# Designing a minibinder for an archaeal helix-turn-helix protein

The target is Helix-turn-helix type 11 domain-containing protein, from Archaea.

Target sequence: MENEVETLKNSIEELKSLLKAISLSKMGPFHQLNERIKKGFRSSEKATTAIIELRKGKDTKEIADKLDVGPRAVRDKLNRMNEIAGDFFDSPLTRGIPRKGHVLTEIGKFYAEYLLKNHPNEEKKQKLLSS

Starting binder sequence: SKEQERLGFKAFGAEVIVFKLSEYEIKDKKEELEFLKFVKKIAEENVKLYLALDKDEEKAKKALNKIIKLMKKSPNPYVKELMKEYLGISPNDQ

Co-folded model of the target and the binder:
């Protein structure tokens, strides 16, 4: 019974890996979402950078400093991205948490991974140097 | 196509459900075994759905319908909550 549970858990983890590889590819919904975000507003690169920084655990002030904008501008970019995501999902990419700022939703975490896989050479470089 | 796009977003909704269900802890070992069999079956159908998206729309629809049917049969109320959030299936959708 315990061996069967472990076998099932391992199979599920393999299937999850495959599902994620597909969903984060050009075949998947995040490629389509990313294309719509890029068309949807002029500063979309700052908005997608904010998503990546939220995955790193940065707060709104730290993100604003990195982007050379005010914290309100960070919130406005995230909210606009959430509006675009709402055309596809019933869940936003981020949620506001009182006194903490924004955090990624489950969908937002997947989008952050899509961005890291497909766009940010700098993040890949830092990971390689750290290993 | 719009139907292909819709099926893709539903496939992702089901994928999130698989991820969240795989992290859901069940303390009773018999109940855990049956739950994991259910999660595995959902994940397998989800792969079939994704692989059919661009090739066989009817096969993709069948895979999605099977996923929904399996989830609706689950006695776990958490599965019903995840269906509402990630598949857009509300208690009022009859």
């Amino acid at each position: 019974m315990e061996n069967e549970v472990e076998t099932l858990k391992n199979s599920i983890e393999e299937l999850k890996s495959l599902l994620k590889a597909i969903s984060l590819s050009k075949m998947g919904p995040f490629h389509q979402l990313n294309e719509r975000i890029k068309k949807g507003f002029r500063s979309s690169e700052k908005a997608t950078t904010a998503i990546i920084e939220l995955r790193k655990g940065k707060d709104t002030k730290e993100i604003a400093d990195k982007l050379d904008v005010g914290p309100r501008a960070v919130r406005d970019k995230l909210n606009r991205m959430n509006e675009i995501a709402g055309d596809f999902f019933d869940s936003p990419l981020t949620r506001g948490i009182p006194r903490k700022g924004h955090v990624l939703t489950e969908i937002g975490k997947f989008y952050a991974e899509y961005l890291l896989k497909n766009h940010p050479n700098e993040e890949k470089k830092q990971k390689l140097l750290s290993s | 196509s719009k139907e292909q796009e819709r099926l893709g977003f539903k496939a992702f909704g089901a994928e999130v459900i698989v991820f969240k269900l795989s992290e859901y802890e069940i303390k009773d070992k018999k109940e855990e075994l049956e739950f994991l069999k259910f999660v595995k079956k959902i994940a397998e159908e989800n792969v079939k759905l994704y692989l059919a998206l661009d090739k066989d729309e009817e096969k993709a629809k069948k895979a999605l319908n099977k996923i929904i049917k399996l989830m609706k049969k689950s006695p776990n109320p958490y599965v019903k909550e995840l269906m509402k959030e990630y598949l857009g299936i509300s208690p009022n959708d009859q």

All structures and binding outcomes here are computational estimates, and none has been measured.

## The start of helix 1 and the middle of helix 2

The first mutant puts valine in place of the binder's Gly8, which grazes target Pro29, and phenylalanine in place of loop residue Asp54, which grazes target Met27. What follows for predicted binding is no net effect. Both new side chains settle against those same neighbors, but helix 4 loses its contacts with target Arg95 and Ile107, perhaps offsetting the gain. The starting design remains the baseline.

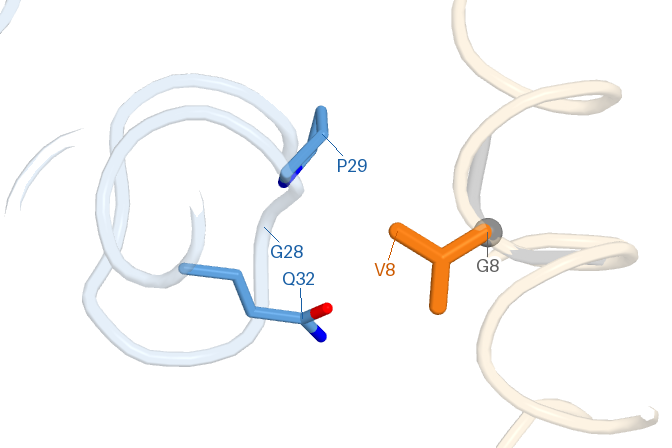
Valine in place of Gly8 near target Gly28, Pro29 and Gln32, with the old side chain gray, the new one orange and target residues blue. These views use one predicted model apiece and draw its polar contacts as dashes; the discussion ignores those that don't recur across predictions.

In helix 2, asparagine replaces Glu32, valine replaces Ala43 and phenylalanine replaces Asn46. The original residues form a salt bridge with target Lys9 and touch target Leu15 and Leu19, respectively. This variant is predicted to bind worse. The leucine contacts persist, but the bridge is gone and the binder moves, drawing its Phe9 away from target Pro29, Phe88 and Phe89. Added bulk may disturb the seating of the helix, though no single replacement can be blamed.

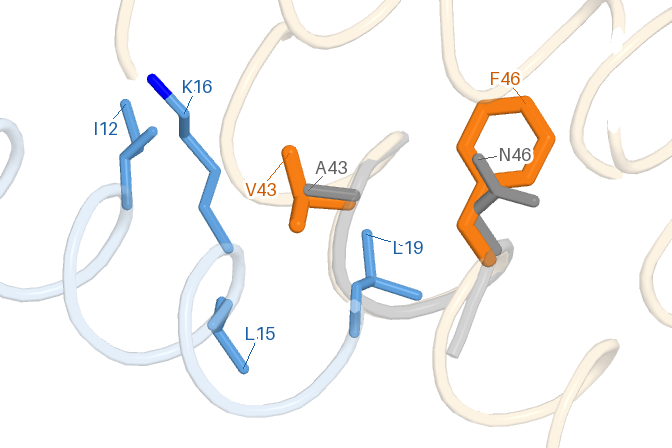
Valine at 43 and phenylalanine at 46 near target Ile12, Leu15, Lys16 and Leu19, with the old binder superposed on the new pose.

Next come lysine in place of Glu44, which rests on target Leu15, and isoleucine in place of Val47, which meets target Leu18 and Leu19. Incorporating them is not expected to alter affinity. Lys44 keeps the Leu15 contact and Ile47 adds one, while a few contacts lapse elsewhere. The charge reversal may be tolerated because both glutamate and lysine can offer leucine a hydrocarbon stem.

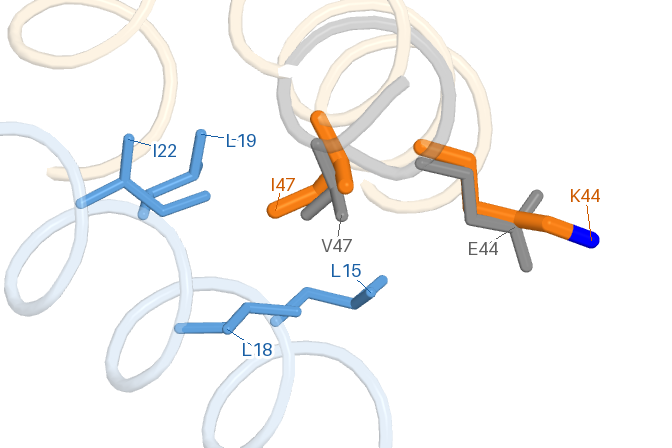
Lysine at 44 and isoleucine at 47 beside target Leu15, Leu18, Leu19 and Ile22.

Helix 1 receives glutamine in place of Gly8, at the fringe of target Pro29, and lysine in place of Phe9, which lies against target Pro29, Phe88 and Phe89. The predicted result is enhanced binding. Gln8 leans on Pro29 and hydrogen-bonds to target Gln32 and the Met27 backbone, while binder Lys9 lies along Phe88 and bonds to its backbone. These exposed polar groups seem to suit long side chains that can both pack and donate hydrogen bonds. The pair enters the baseline.

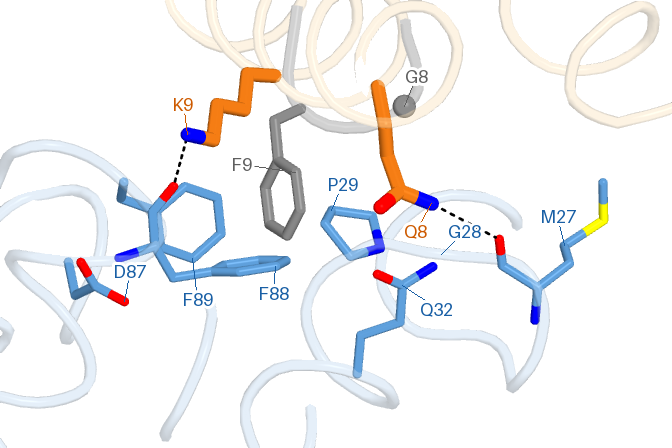
Glutamine at 8 and lysine at 9 among target Met27, Gly28, Pro29, Gln32, Asp87, Phe88 and Phe89.

## The hydrophobic faces of the two helices

The next mutant has histidine in place of Leu36, methionine in place of Ala43 and isoleucine in place of Val47. Leu36 nestles among target Val5, Leu8, Lys9 and Ile12, Ala43 touches target Leu15, and Val47 touches target Leu18 and Leu19. The variant is expected to bind far worse. Met43 and Ile47 widen their reach, but His36 loses Val5 and binder Gln8 leaves target Pro29. Since Ile47 was tolerated earlier, the likelier causes are a polar ring in a largely hydrophobic groove or crowding at position 43.

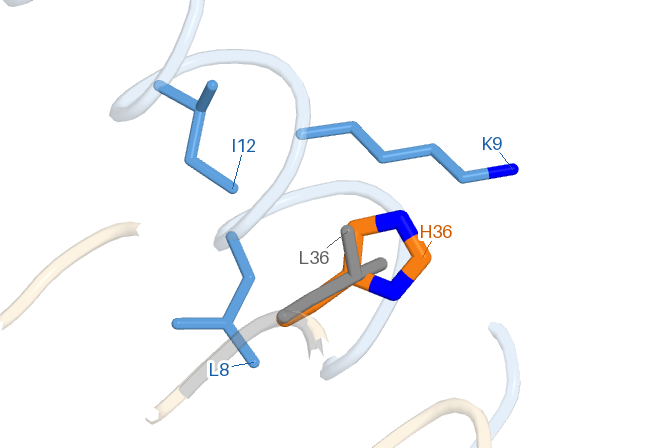
Histidine in place of Leu36 near target Leu8, Lys9 and Ile12, with the old binder superposed on the new pose.

Valine again stands in place of Ala43, the neighbor of target Leu15, now with histidine in place of Asn46, the neighbor of target Leu19. Incorporating the two is predicted to reduce affinity. Both keep their partners and Val43 also reaches Leu19, yet binder Glu44 loses Leu15 and binder Lys29 loses its salt bridge to target Glu2. Every enlargement of Ala43 has accompanied a decline, suggesting limited room, although it is never tested alone.

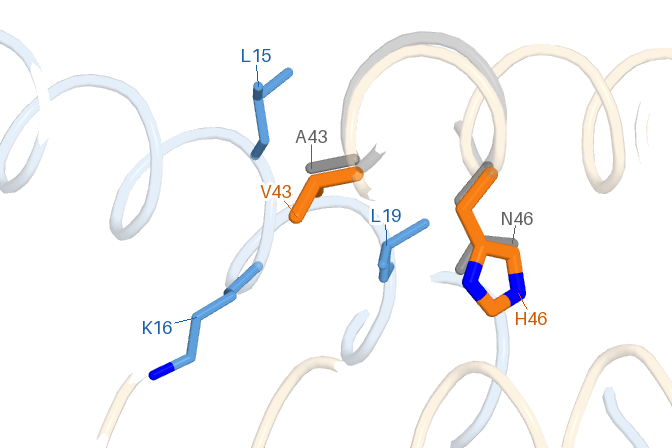
Valine at 43 and histidine at 46 beside target Leu15, Lys16 and Leu19.

The binder is changed by isoleucine in place of Lys9, methionine in place of Phe12 and glutamate in place of Lys29. The old residues engage, in turn, target Phe88, the target's hydrophobic patch of Phe30, Phe89, Ile107 and Phe110, and target Glu2. What follows is a large predicted impairment. None of the new residues holds a stable contact, and the binder repositions. Losing a backbone hydrogen bond, a hydrophobic anchor and a charge pair together is probably too much.

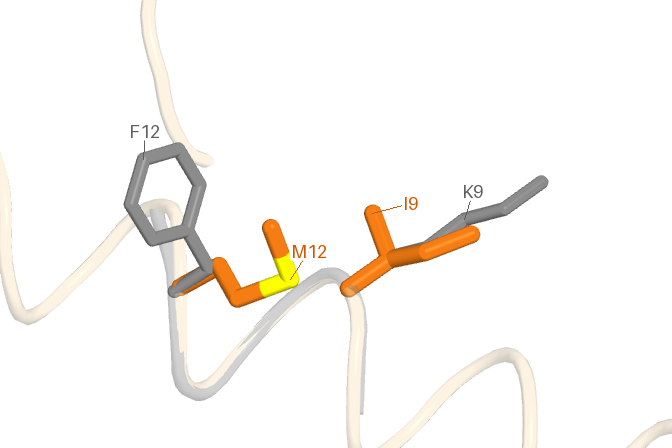
Isoleucine at 9 and methionine at 12, with the old binder superposed on the new pose and no target residue near enough to draw.

Valine replaces Glu32, the salt-bridge partner of target Lys9, and histidine replaces Tyr50, which covers target Leu19, Ile22 and Ser23. This variant is predicted to bind about as well as the baseline. Val32 finds target Val5, and His50 retains Leu19 and Ile22. The bridge thus appears dispensable, and a smaller ring may do most of the tyrosine's work.

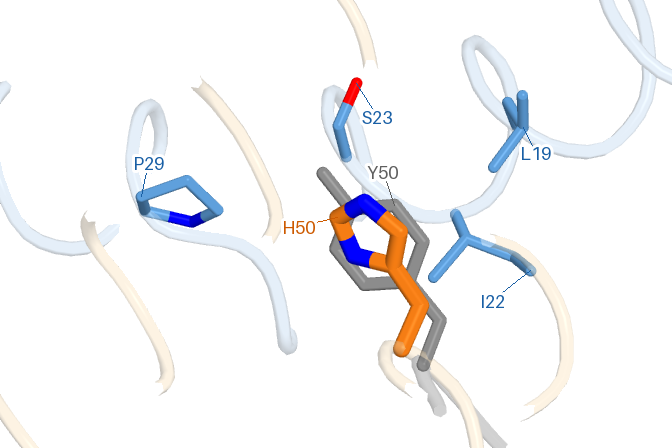
Histidine in place of Tyr50 near target Leu19, Ile22, Ser23 and Pro29.

Isoleucine goes in place of Val18, which only skims target Lys16 and Leu19, and methionine in place of Leu36, in the groove of target Val5, Leu8, Lys9 and Ile12. Modelled affinity stays about the same. Ile18 meets Leu19 more fully, and Met36 preserves the groove contacts, presumably because it resembles leucine in size and hydrophobicity.

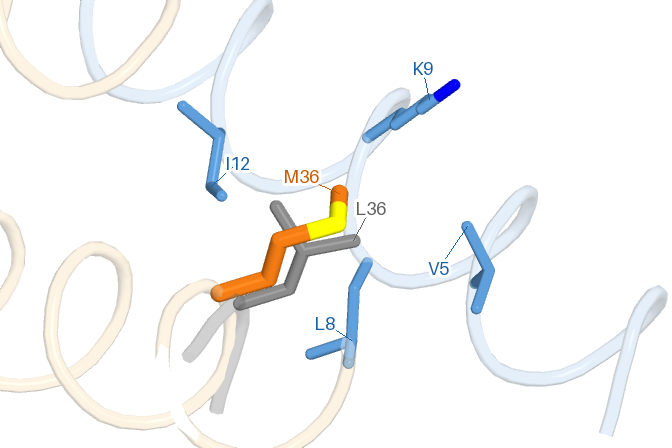
Methionine in place of Leu36 among target Val5, Leu8, Lys9 and Ile12.

## Helix 1 and its neighbors

Tryptophan takes the place of Phe12, which sits on target Phe30, Phe89, Ile107 and Phe110, and histidine that of Tyr86, marginally in touch with target Glu106. The predicted consequence is impaired binding. Neither new residue keeps a stable contact, and binder Phe19 parts from Phe110. Because Tyr86 had little contact to lose, the likelier explanation is that tryptophan is too large for the patch.

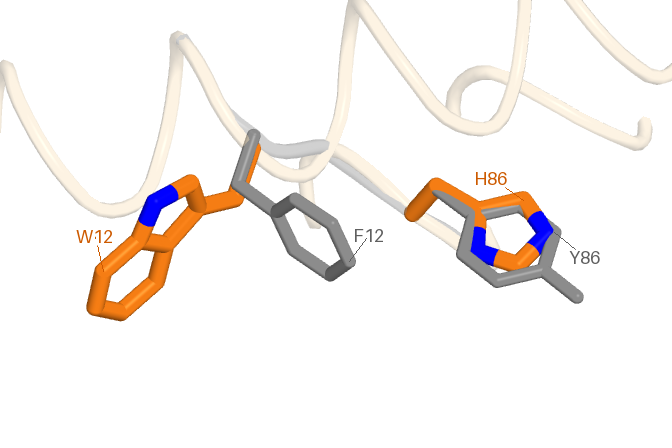
Tryptophan at 12 and histidine at 86, with the old binder superposed on the new pose and no target residue near enough to draw.

The next mutant carries leucine in place of Gln4, phenylalanine in place of Lys9 and lysine in place of Asn65. Of the old residues, only Lys9 engages the target, at Phe88. The variant is computed to bind worse. Positions 4 and 65 stay clear of the target, while the restored Phe9 touches target Phe89 but cannot supply the side-chain hydrogen bond to Phe88. This suggests that lysine contributes to the earlier gain.

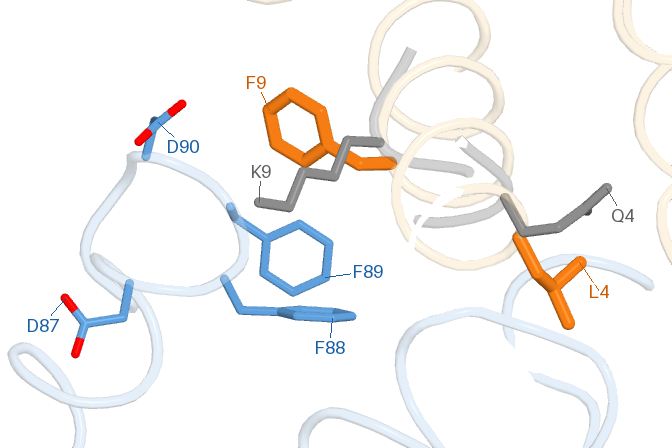
Phenylalanine at 9 and leucine at 4, shown with target Asp87, Phe88, Phe89 and Asp90.

Phenylalanine replaces Gln8, which touches target Pro29 and hydrogen-bonds to Gln32 and the Met27 backbone, and isoleucine replaces Asn46, beside target Leu19. Incorporating both is expected to lower affinity. Phe8 spreads over target Met27, Gly28, Pro29 and Gln32 without hydrogen bonds, and Ile46 stays on Leu19. Broader packing seems a poor substitute for the amide's bonds, though Ile46 may share the cost.

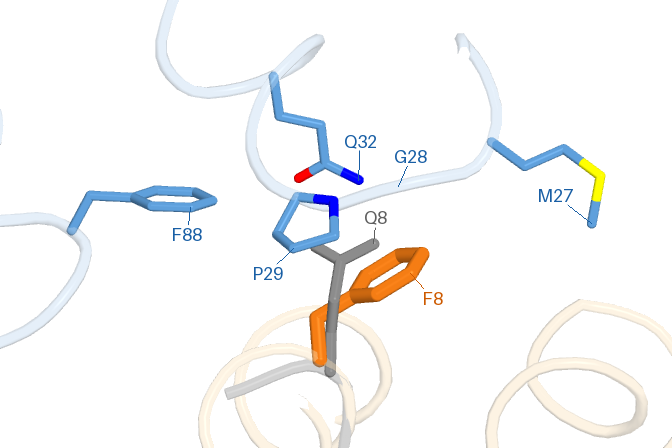
Phenylalanine in place of Gln8 near target Met27, Gly28, Pro29, Gln32 and Phe88.

The binder is changed by tyrosine in place of Phe12, serine in place of Glu15 and arginine in place of Phe19. Phe12 occupies the hydrophobic patch, Glu15 touches target Leu19 and hydrogen-bonds to Ser23 and the Lys20 backbone, and Phe19 meets target Lys16, Lys20 and Phe110. Predicted binding is impaired. The binder shifts, Tyr12 disengages, and Ser15 and Arg19 merely brush target Leu19 and Lys16. Plausibly the patch disfavors a hydroxyl, serine is too short, and the target's lysines repel arginine.

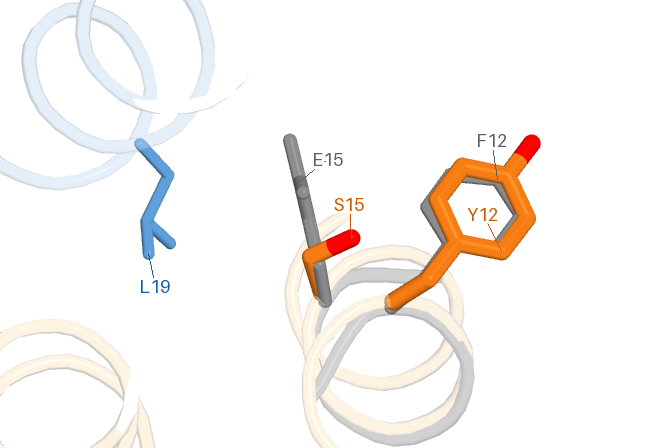
Tyrosine at 12 and serine at 15 with target Leu19, the old binder superposed on the new pose.

## Contacts along the target's first helix and beside Phe110

Glutamate goes in place of Ser22, leucine in place of Lys29 and methionine in place of Asn46. The originals hydrogen-bond to target Lys16, pair with target Glu2 and touch target Leu19, respectively. The variant is expected to bind about equally. Glu22 forms a salt bridge with Lys16 but approaches target Glu13, so attraction and repulsion may cancel. Leu29 rests against Glu2, and Met46 keeps Leu19.

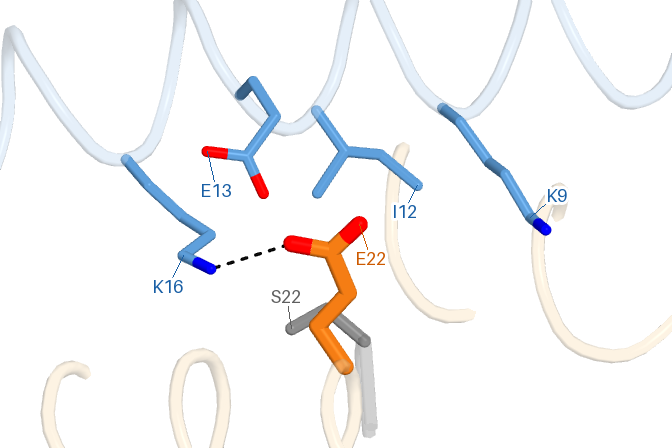
Glutamate in place of Ser22 near target Lys9, Ile12, Glu13 and Lys16.

Leucine replaces Asn46, next to target Leu19, and glutamate replaces Val47, which spans target Leu18 and Leu19. Incorporating them leaves computed affinity essentially unaltered. Leu46 holds Leu19, while Glu47 retains only Leu18. Position 47 may be exposed enough for a carboxylate to escape into solvent.

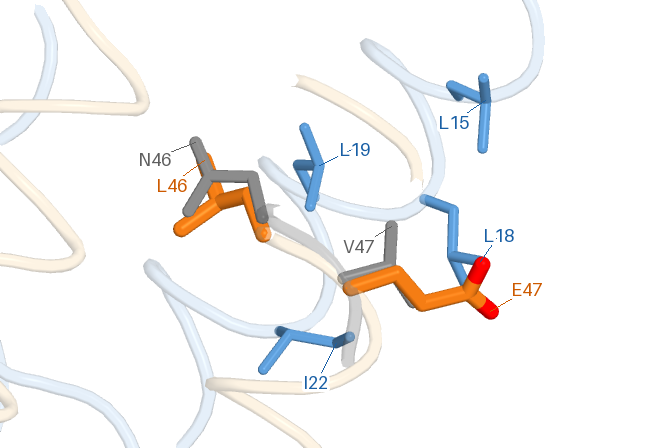
Leucine at 46 and glutamate at 47 beside target Leu15, Leu18, Leu19 and Ile22.

The next replacements are leucine for Phe12, on target Phe30, Phe89, Ile107 and Phe110, and glutamine for Glu15, which engages target Leu19, Lys20 and Ser23. What follows for predicted binding is enhancement. Leu12 keeps the patch except for Phe110, which Gln15 takes over while retaining Leu19 and the hydrogen bond to Ser23. Compact, branched leucine may fit where methionine and larger rings did not, and a neutral amide should be easier to bury than a carboxylate. Their shares cannot be separated, and both join the baseline.

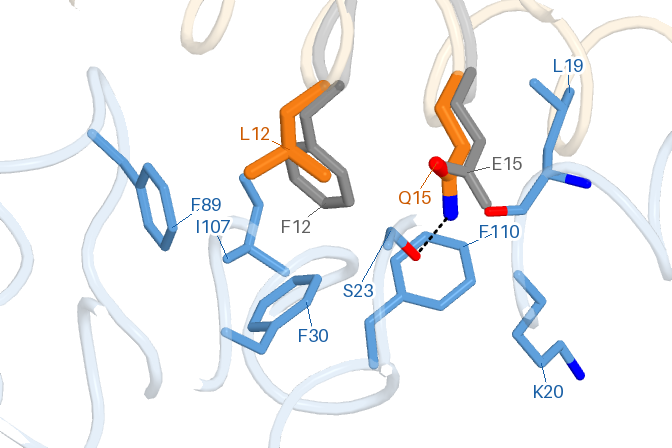
Leucine at 12 and glutamine at 15 among target Leu19, Lys20, Ser23, Phe30, Phe89, Ile107 and Phe110.

## The edges of the interface

Arginine stands in place of binder Lys20, which forms a salt bridge with target Glu106, and glutamine in place of Tyr50, which covers target Leu19 and Ile22. This variant is predicted to bind far worse. Gln50 keeps both neighbors, but Arg20 holds no stable contact, and binder residues 8, 9 and 12 lose target Pro29, Asp90 and Phe30. Arginine's different geometry or the missing ring at 50 may unseat helix 1.

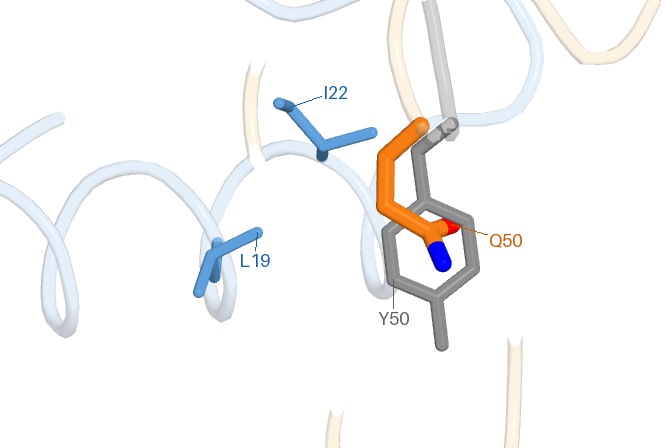
Glutamine in place of Tyr50 near target Leu19 and Ile22, with the old binder superposed on the new pose.

Arginine replaces Glu5, now only loosely near target Arg36, and lysines replace Glu44, on target Leu15, and Asn65, which has no target partner. Incorporating the three is predicted to boost affinity. The contacts do not explain this: Arg5 sits near the like-charged Arg36, Lys44 still touches Leu15, and Lys65 remains off the interface. Both lysines appeared earlier in mutants that brought no gain, but Arg5 is never tested alone. All three pass into the baseline.

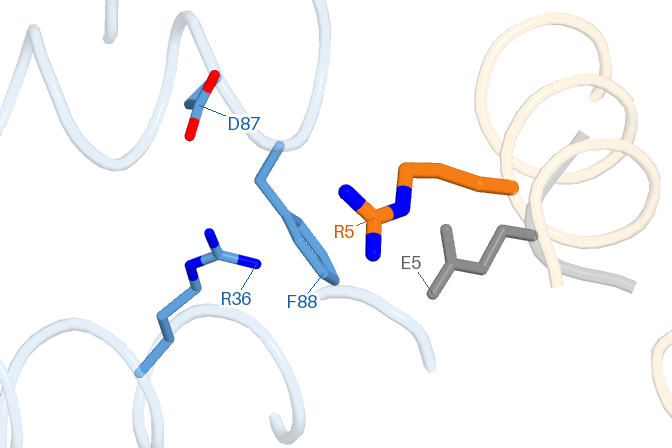
Arginine in place of Glu5 near target Arg36, Asp87 and Phe88.

The binder is changed by phenylalanine in place of Lys29, the partner of target Glu2, and asparagine in place of Tyr50, here touching target Leu19, Ile22, Ser23 and Pro29. Predicted binding is greatly impaired. The binder adopts a different position, with Phe29 in the groove of target Val5, Leu8, Lys9 and Ile12, Asn50 against target Gly28, and binder Gln15 off Leu19 and Phe110. Phenylalanine may compete with Leu36 for that groove while the loss of the ring frees the other end of helix 2.

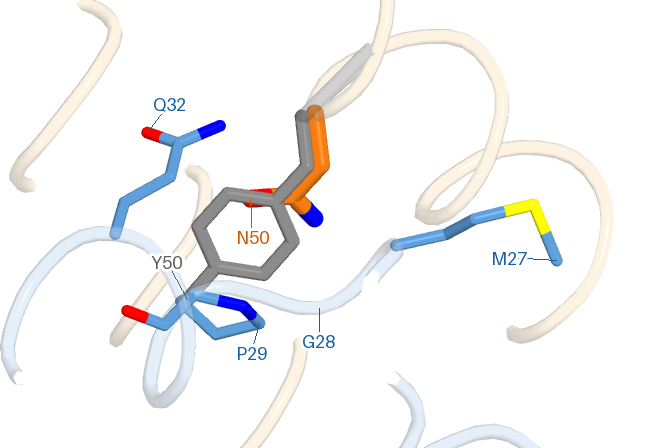
Asparagine in place of Tyr50 near target Met27, Gly28, Pro29 and Gln32, with the old binder superposed on the new pose.

## The complete interface

The best design carries Arg5, Gln8, Lys9, Leu12, Gln15, Lys44 and Lys65. It is predicted to bind far better than the starting binder, through a confidently modelled interface.

Final binder sequence: SKEQRRLQKKALGAQVIVFKLSEYEIKDKKEELEFLKFVKKIAKENVKLYLALDKDEEKAKKALKKIIKLMKKSPNPYVKELMKEYLGISPNDQ

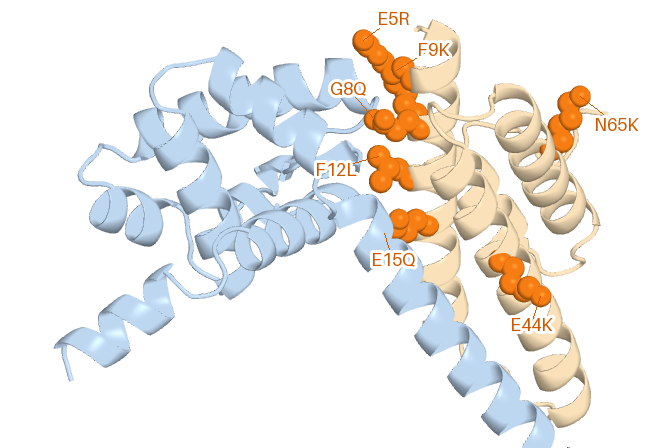
The whole final complex, with the target pale blue, the binder pale orange and side chains that differ from the start as orange spheres.

On binder helix 1, the predictions favor leucine at 12 for target Phe30, Phe89 and Ile107, together with glutamine at 15 for target Leu19, Ser23 and Phe110. Phe19 extends this hydrophobic surface. Around it they favor long polar side chains: glutamine at 8 for target Pro29 and Gln32, lysine at 9, which finally pairs with target Asp90, and lysine at 20 for target Glu106.

On helix 2, they favor leucine or methionine at 36 for the groove around target Leu8 and Ile12, alanine at 43 against target Leu15, and a tyrosine or histidine ring at 50 over target Leu19 and Ile22. Positions 44 and 47 tolerate varied chemistry, and the salt bridges from 29 and 32 appear replaceable.

With the caution that every mutant combines replacements, the predictions argue against phenylalanine at 8, hydrophobic residues at 9, methionine or larger rings at 12, arginine at 20, histidine at 36, added bulk at 43 and amides at 50.